An arginine on a strand of TusA, a sulfurtransferase from Burkholderiales, marks the site examined here, which also takes in a neighbouring helix and the amino terminus. The binder is a nanobody of 123 residues.

Target sequence: MTEVHFDQVVEAQNLLCPLPILKAKKALSTMESGQVLKVLTTDPKAMGDFQAFCAQSKNQLLAQRDSGATTEHYIQRR

Starting nanobody: EVQLLESGGGEVQPGGSLRLSCAASGFTFSDYSMSWYRQAPGKQREWVSIITRRGSTYYAESVKGRFTISRDNAKNTLYLQMSSLRAEDTAVYYCARPPAPDLILGPGGESYWGQGTLVTVKP

Predicted starting complex, target first:
């Protein structure tokens, strides 16, 4: 299993769109440029939502991992 | 050794179509999610599309409805069918494989990349 570095984690399991994005935005606003946020989600829409969010916000989507019922999103703050 | 080789690029008029291929070798192709990226001159490489090992597909907003990602696991080949092409689609297109099977999208520096194929949409 490849480890992906992260500095902070947001737990957004059992939350539906747009709540995981909103929680991630709040956490990123408190982080320094270059730090990595790991977001945990269960909403199937979160996969595409984080792709779109990072493209629009210029935060870098470093990785997404399938962990069964949970998807992990690794976002590097711009 | 993991190898990815893109082909199918070329010149096309606006509104035209192209089909890109990515031949994969050196790994069990069906175990991995695969993706397409592109890089226009002077710009950062940007994500275009993903197809997961289970077959789910995702697209960047700028290409939704115009591009279709697919895979043929028997031929170890990834495809990108591009239609309704526009000048802004001009770029070198790369296929990529993440470093591990459970990653849908992996860090760029740890992922495997092809050499790229150039798509030019005439103005």
């Amino acid at each position: 299993m490849t480890e992906v570095h992260f500095d902070q984690v947001v737990e957004a399991q059992n939350l539906l769109c747009p709540l995981p994005i909103l929680k991630a935005k709040k956490a990123l606003s408190t982080m320094e440029s270059g730090q990595v946020l790991k977001v945990l989600t269960t909403d199937p829409k979160a996969m595409g939502d984080f792709q779109a969010f990072c493209a629009q916000s210029k935060n870098q989507l470093l990785a997404q991992r399938d962990s069964g019922a949970t998807t992990e999103h690794y976002i590097q703050r711009r | 050794e993991v190898q990815l080789l893109e082909s199918g690029g070329g010149e096309v008029q606006p509104g035209g179509s192209l089909r890109l291929s990515c031949a994969a070798s050196g790994f069990t192709f069906s175990d991995y999610s695969m993706s397409w990226y592109r890089q226009a001159p002077g710009k950062q490489r940007e994500w275009v599309s993903i197809i997961t090992r289970r077959g789910s597909t995702y697209y960047a907003e700028s290409v939704k409805g115009r591009f279709t990602i697919s895979r043929d696991n028997a031929k170890n080949t990834l495809y990108l069918q591009m239609s309704s092409l526009r000048a802004e689609d001009t770029a070198v297109y790369y296929c990529a494989r993440p470093p591990a099977p459970d990653l849908i999208l992996g860090p760029g520096g740890e992922s495997y990349w092809g050499q790229g194929t150039l798509v030019t949409v005439k103005p």

Numbering runs sequentially along each chain and follows no antibody scheme. All structures, and the direction of every change in binding, are computed predictions that no measurement has confirmed.

In the starting model, nanobody residues 102 to 105 of CDR3 lie along the target strand, with backbone hydrogen bonds to its Gln64 and Asp66. Nanobody Asp102 forms a salt bridge with the arginine, Arg65, and nanobody Arg54 forms another with target Asp66. Each trial modifies the baseline, meaning the best design so far.

## Trial 1: Tyr58Gln, Leu103Asp and Ile104Met

Tyr58 of CDR2 rests on target Met47. In CDR3, Leu103 lies against target Thr2 and Arg65, while Ile104 contacts Met47 and the stretch from Gln64 to Asp66. Replacing all three is a predicted loss for binding. The variant cannot be placed reliably on the target. Weaker nonpolar packing is a plausible cause, though no single replacement can be blamed.

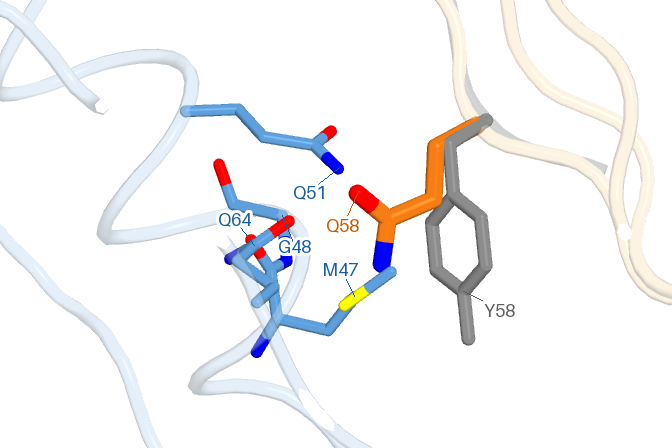
Tyr58Gln is overlaid on the earlier design's pose, with the old side chain gray, the new one orange, and target Met47, Gly48, Gln51 and Gln64 blue. Only one of the repeated predictions is pictured each time, with dashes for its possible hydrogen bonds; the text counts only contacts that most of the models share.

## Trial 2: Thr52Gly

Thr52 in CDR2 makes no persistent contact with the target. Under Thr52Gly, predicted binding is worse. No dependable binding geometry emerges, so contacts offer no explanation; the threonine may help to shape its loop.

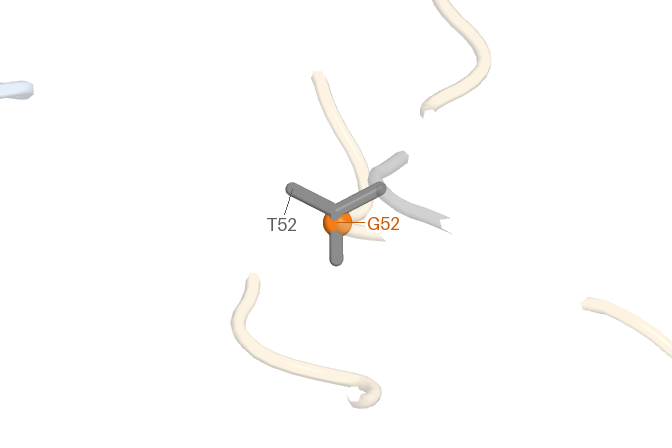
Thr52Gly is shown, with no target residue near enough to draw.

## Trial 3: Asp102Tyr, Ile104Glu and Pro107Ile

Within CDR3, Asp102 pairs with target Arg65, Ile104 covers target Met47, and Pro107 grazes target Leu62 and Ala63. With these replacements, the nanobody is expected to bind far more loosely. Its placement is uncertain. Removing a salt bridge and putting a charge beside methionine could both contribute.

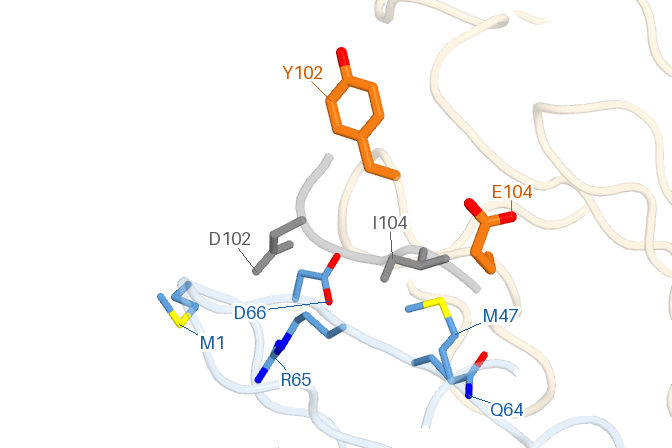
Ile104Glu and Asp102Tyr appear with target Met1, Met47, Gln64, Arg65 and Asp66.

## Trial 4: Pro107Phe

Pro107, in marginal contact with target Leu62 and Ala63, is now replaced alone. Placed in the baseline, Pro107Phe shifts predicted binding unfavorably. The complex is poorly defined, but a bulky hydrophobic group may fit badly beside the strand.

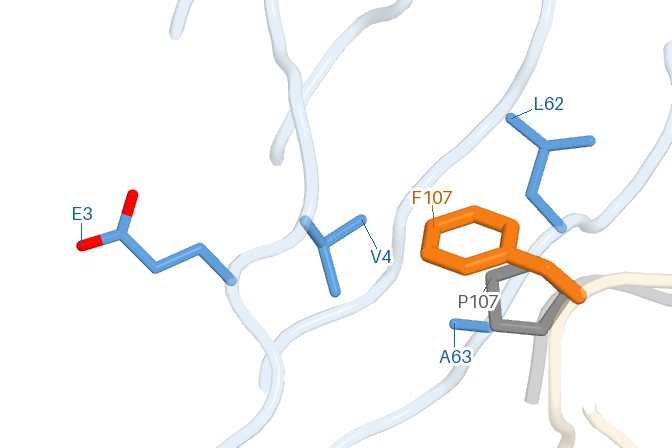
Pro107Phe appears with target Glu3, Val4, Leu62 and Ala63.

## Trial 5: Leu103Lys

Leu103 sits against target Thr2 and Arg65. Leu103Lys is a large computed loss for binding. Although the new contacts cannot be assigned, lysine would bring a positive charge near Arg65. Aspartate here also belongs to a losing variant, which suggests a need for nonpolar character.

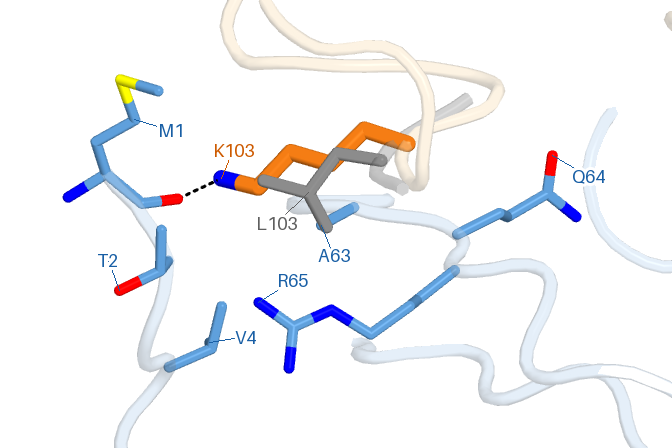
Leu103Lys is shown among target Met1, Thr2, Val4, Ala63, Gln64 and Arg65.

## Trial 6: Thr52Leu

This trial enlarges nanobody Thr52, which has no stable target partner. Under Thr52Leu, modelled binding is worse. The variant finds no convincing orientation. Since glycine also does worse, CDR2 may depend on the size or the hydroxyl group of threonine.

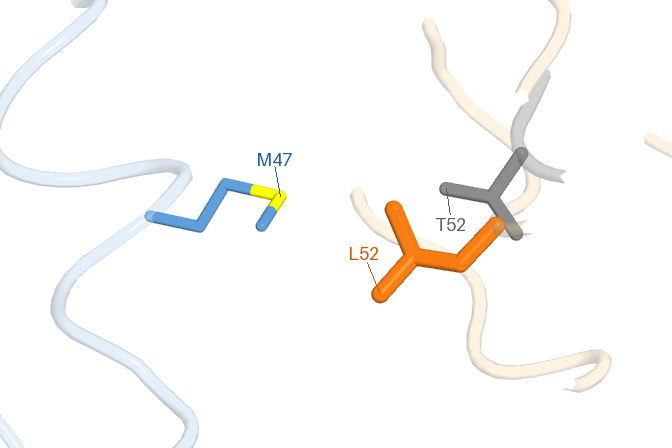
Thr52Leu appears with target Met47.

## Trial 7: Phe29Leu, Pro99Arg and Ala100Ser

Phe29 in CDR1 and Pro99 in CDR3 lack lasting target contacts, and Ala100 only brushes target Thr2. Once these replacements are made, the nanobody is predicted to bind more loosely. Ser100 still brushes Thr2 and the other two gain no partner, so the contacts leave the result unexplained.

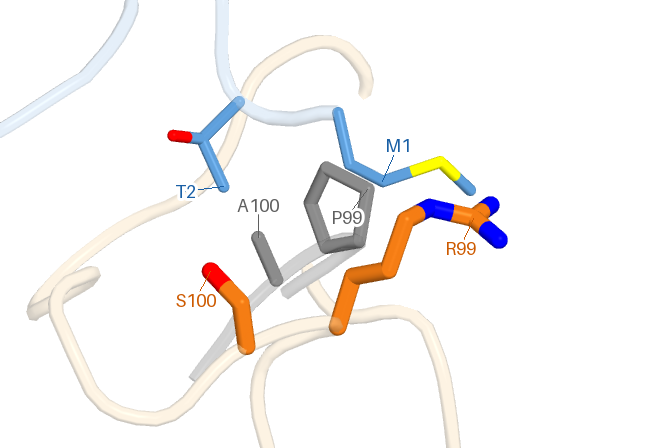
Ala100Ser and Pro99Arg appear with target Met1 and Thr2.

## Trial 8: Asp102Asn

Asp102 forms a salt bridge with target Arg65 and a backbone hydrogen bond with target Asp66. Introduced into the baseline, Asp102Asn shifts computed binding unfavorably. No reliable complex results. Asparagine keeps roughly the shape of aspartate, so the missing charge is the likely cause.

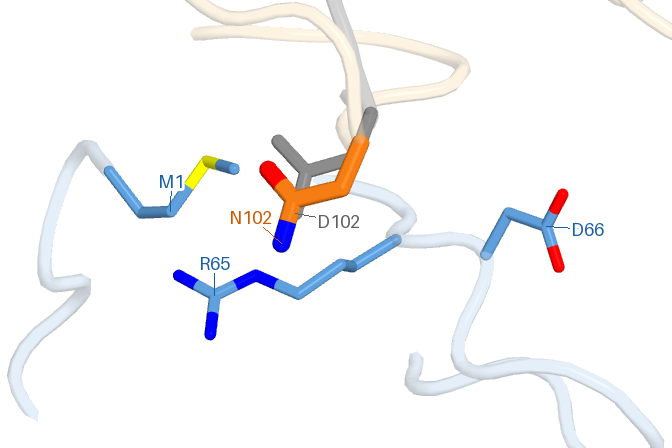
Asp102Asn is shown with target Met1, Arg65 and Asp66.

## Trial 9: Met34Ile, Pro99Leu and Ser111Gly

Met34 lies in CDR1, Pro99 and Ser111 in CDR3, and none consistently touches the target. Together, the replacements are a predicted gain for binding, and all three enter the baseline.

The new residues make no steady contact either, but the nanobody shifts on the target. Its Trp47 now meets target Gly48, Ala100 settles on Thr2, and Leu103 gains Val4 while leaving Arg65. Target Asp66 loses its contact with Ile104 and its salt bridge with Arg54. Altered loop conformation may be responsible, although the individual contributions cannot be separated.

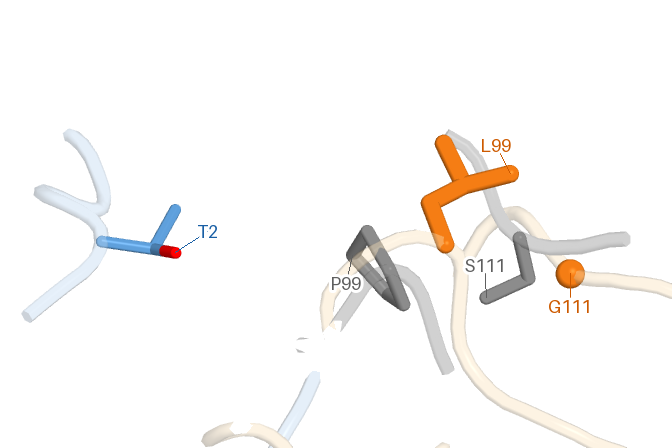
Pro99Leu and Ser111Gly appear with target Thr2.

## Trial 10: Ile104Val, Leu105Val and Gly109Thr

Ile104 lies on target Met47 and Gln64, bonding to the backbone of the latter. Leu105 skims target Gln51 and Leu62, and Gly109 skims Leu61 and Leu62. Under these replacements, predicted binding is far worse.

Val104 keeps the old contacts and adds target Asp66, Val105 engages Gln64, and Thr109 has no stable partner. The salt bridge from nanobody Arg54 returns, but Ala100 loses its packing, and Asp102 its hydrogen bonds, with target Thr2. This weaker hold on the amino terminus may outweigh the additions.

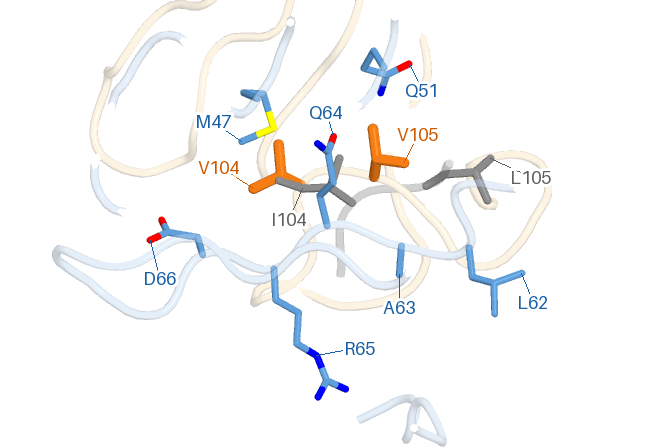
Ile104Val and Leu105Val appear with target Met47, Gln51 and Leu62 through Asp66.

## Trial 11: Ala100Asn, Asp102Gly and Leu103Glu

These positions face the target's amino terminus: Ala100 touches Thr2, Leu103 touches Val4, and Asp102 contacts Met1 and hydrogen-bonds to Thr2 while still pairing with Arg65. With all three replaced, the nanobody is expected to bind much more loosely. Its position is unresolved, but glycine removes the carboxylate at 102 and glutamate puts a charge at a nonpolar contact, both probably costly.

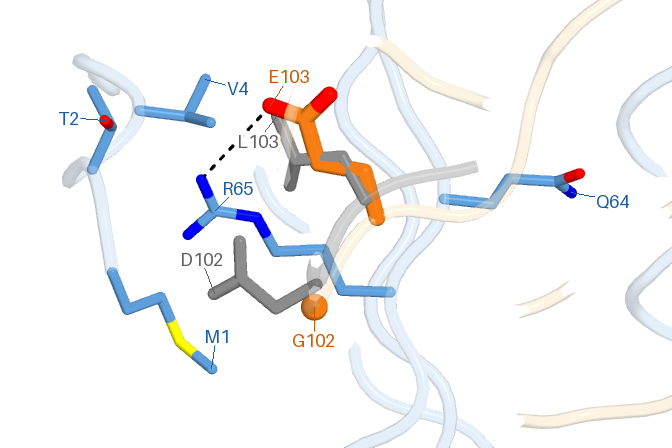
Asp102Gly and Leu103Glu appear with target Met1, Thr2, Val4, Gln64 and Arg65.

## Trial 12: Pro107Asn

Pro107 now rests against target Leu61. Placed in the baseline, Pro107Asn shifts predicted binding favorably and is carried forward.

Asn107 forms a backbone-to-backbone hydrogen bond with Leu61. Nanobody Leu103 also reaches target Ala63 and the Leu105 backbone bonds to target Gln51, while Gly106 loses its bond to target Leu62. Unlike proline, asparagine has a backbone NH, which may help strand pairing. Phenylalanine has one too, yet does worse in the earlier baseline, so a compact polar side chain or the shifted pose probably matters as well.

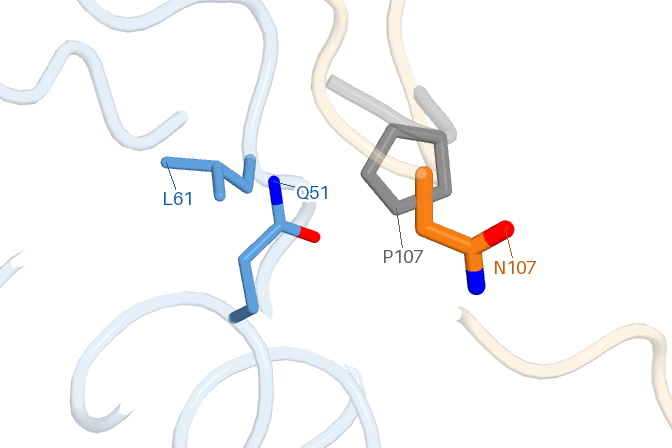
Pro107Asn is shown with target Gln51 and Leu61.

## Trial 13: Asp102Thr

Asp102 touches target Met1 and links Thr2 with Arg65. Asp102Thr is a modelled loss for binding. Thr102 hydrogen-bonds to target Arg65 and the Asp66 backbone, and nanobody Arg54 regains its salt bridge. However, position 102 gives up its ion pair and its bonds to Thr2, and Leu103 leaves target Val4. As with asparagine, a neutral polar group seems an inadequate substitute for the carboxylate.

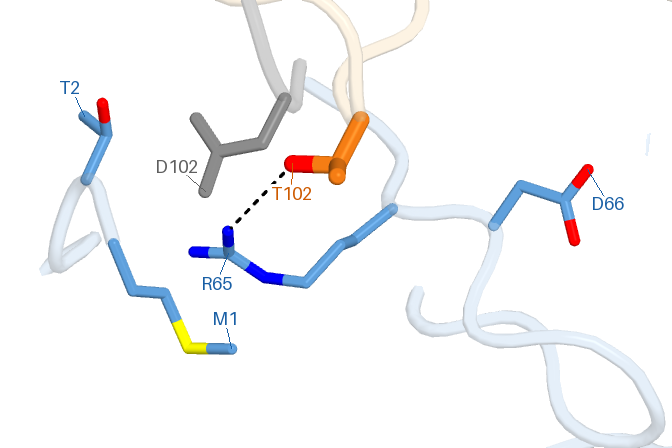
Asp102Thr appears with target Met1, Thr2, Arg65 and Asp66.

## Trial 14: Tyr58Met

Nanobody Tyr58 lies against target Met47. Under Tyr58Met, computed binding is worse. Met58 retains that contact, and framework Tyr37 gains a hydrogen bond to target Gln51, so contacts alone do not account for the decline. An aromatic ring may offer the target methionine a better surface than a flexible chain does, consistent with the glutamine variant in trial 1.

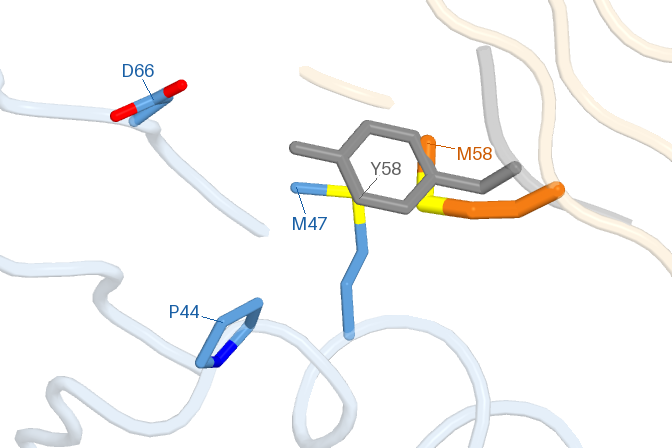
Tyr58Met appears with target Pro44, Met47 and Asp66.

## Trial 15: Pro98Ala

Pro98, near the start of CDR3, has no sustained contact with the target. Once Pro98Ala is adopted, the nanobody is predicted to bind far more tightly, and this variant becomes the baseline.

Ala98 also stays out of the interface. Elsewhere, Gly106 recovers its backbone bond with target Leu62 and Arg54 bonds to the backbone of target Asp66, while Leu105 loses its bond to Gln51. Removing the constraint of the proline ring may let CDR3 align better with the strand.

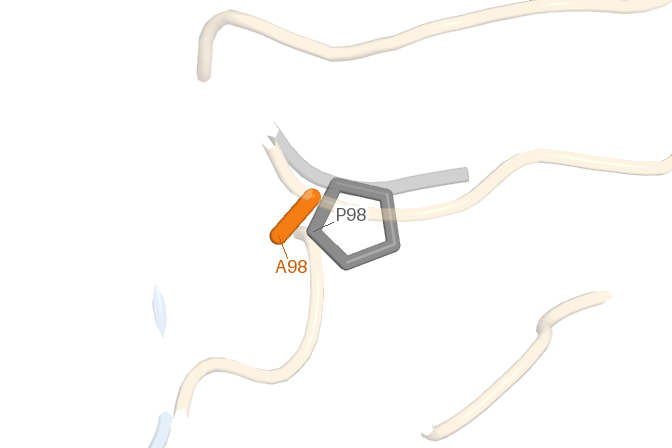
Pro98Ala is shown, with no target residue close enough to include.

## Trial 16: Gly106Leu

Gly106 pairs through its backbone with target Leu62. Introduced into the baseline, Gly106Leu causes a large unfavorable shift in predicted binding.

Leu106 keeps that bond and contacts target Gln51, Leu61, Ala63 and Gln64. Nanobody Arg53 takes over the bond to the target Asp66 backbone, and Arg54 reverts to a salt bridge. Meanwhile, Ala100 leaves target Thr2 and Asp102 loses its bond to the Thr2 backbone. Accommodating the leucine apparently draws the loop away from the amino terminus.

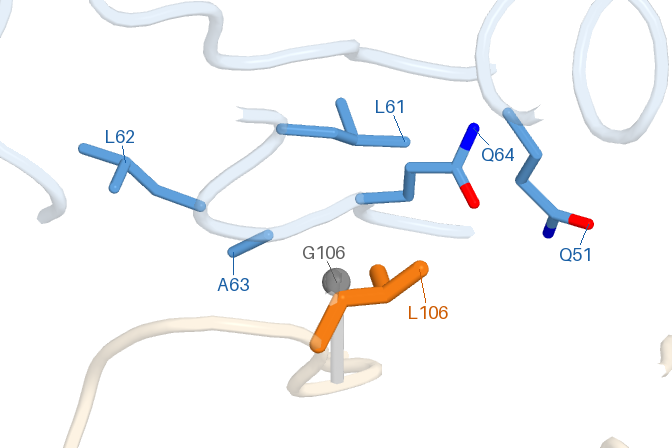
Gly106Leu appears with target Gln51 and Leu61 through Gln64.

## The resulting design and the preferences of the site

The best design is that of trial 15, carrying Met34Ile, Pro98Ala, Pro99Leu, Pro107Asn and Ser111Gly. It is predicted to bind far better than the starting nanobody, with a confidently modelled interface.

Final nanobody: EVQLLESGGGEVQPGGSLRLSCAASGFTFSDYSISWYRQAPGKQREWVSIITRRGSTYYAESVKGRFTISRDNAKNTLYLQMSSLRAEDTAVYYCARALAPDLILGNGGEGYWGQGTLVTVKP

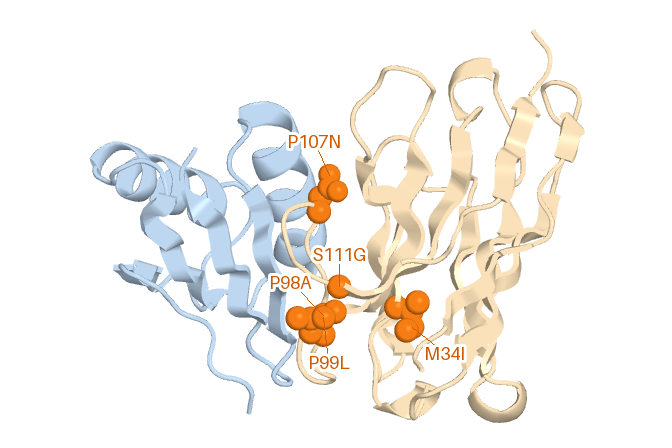
The whole final complex is shown with the target pale blue, the nanobody pale orange, and side chains that differ from the start as orange spheres.

The predictions favor a CDR3 whose backbone pairs with the target strand: Ile104 with Gln64, Gly106 with Leu62, and Asn107 and Gly108 with Leu61. They favor aspartate at nanobody position 102, joining target Arg65 and Thr2, and a nonpolar leucine at 103, against target Thr2, Val4, Ala63 and Arg65. Target Met47 is covered by the nanobody's aliphatic Ile50 and Ile104 and its aromatic Tyr58. From the framework, Trp47 rests on target Gly48 and Gln51, and Gln44 hydrogen-bonds to target Lys58.

Every predicted improvement removes a CDR3 proline, although only alanine at 98 and asparagine at 107 show a benefit in isolation, and other variants that replace a proline do worse. The predictions disfavor a neutral residue at 102, a charge at 103, hydrophobic bulk at 106 or 107, loss of the ring at 58, and glycine or leucine at 52. They also give little reason to pursue the salt bridge from Arg54 to target Asp66, which returns only in poorer variants. The preferred binder follows the strand while keeping its hold on target Thr2.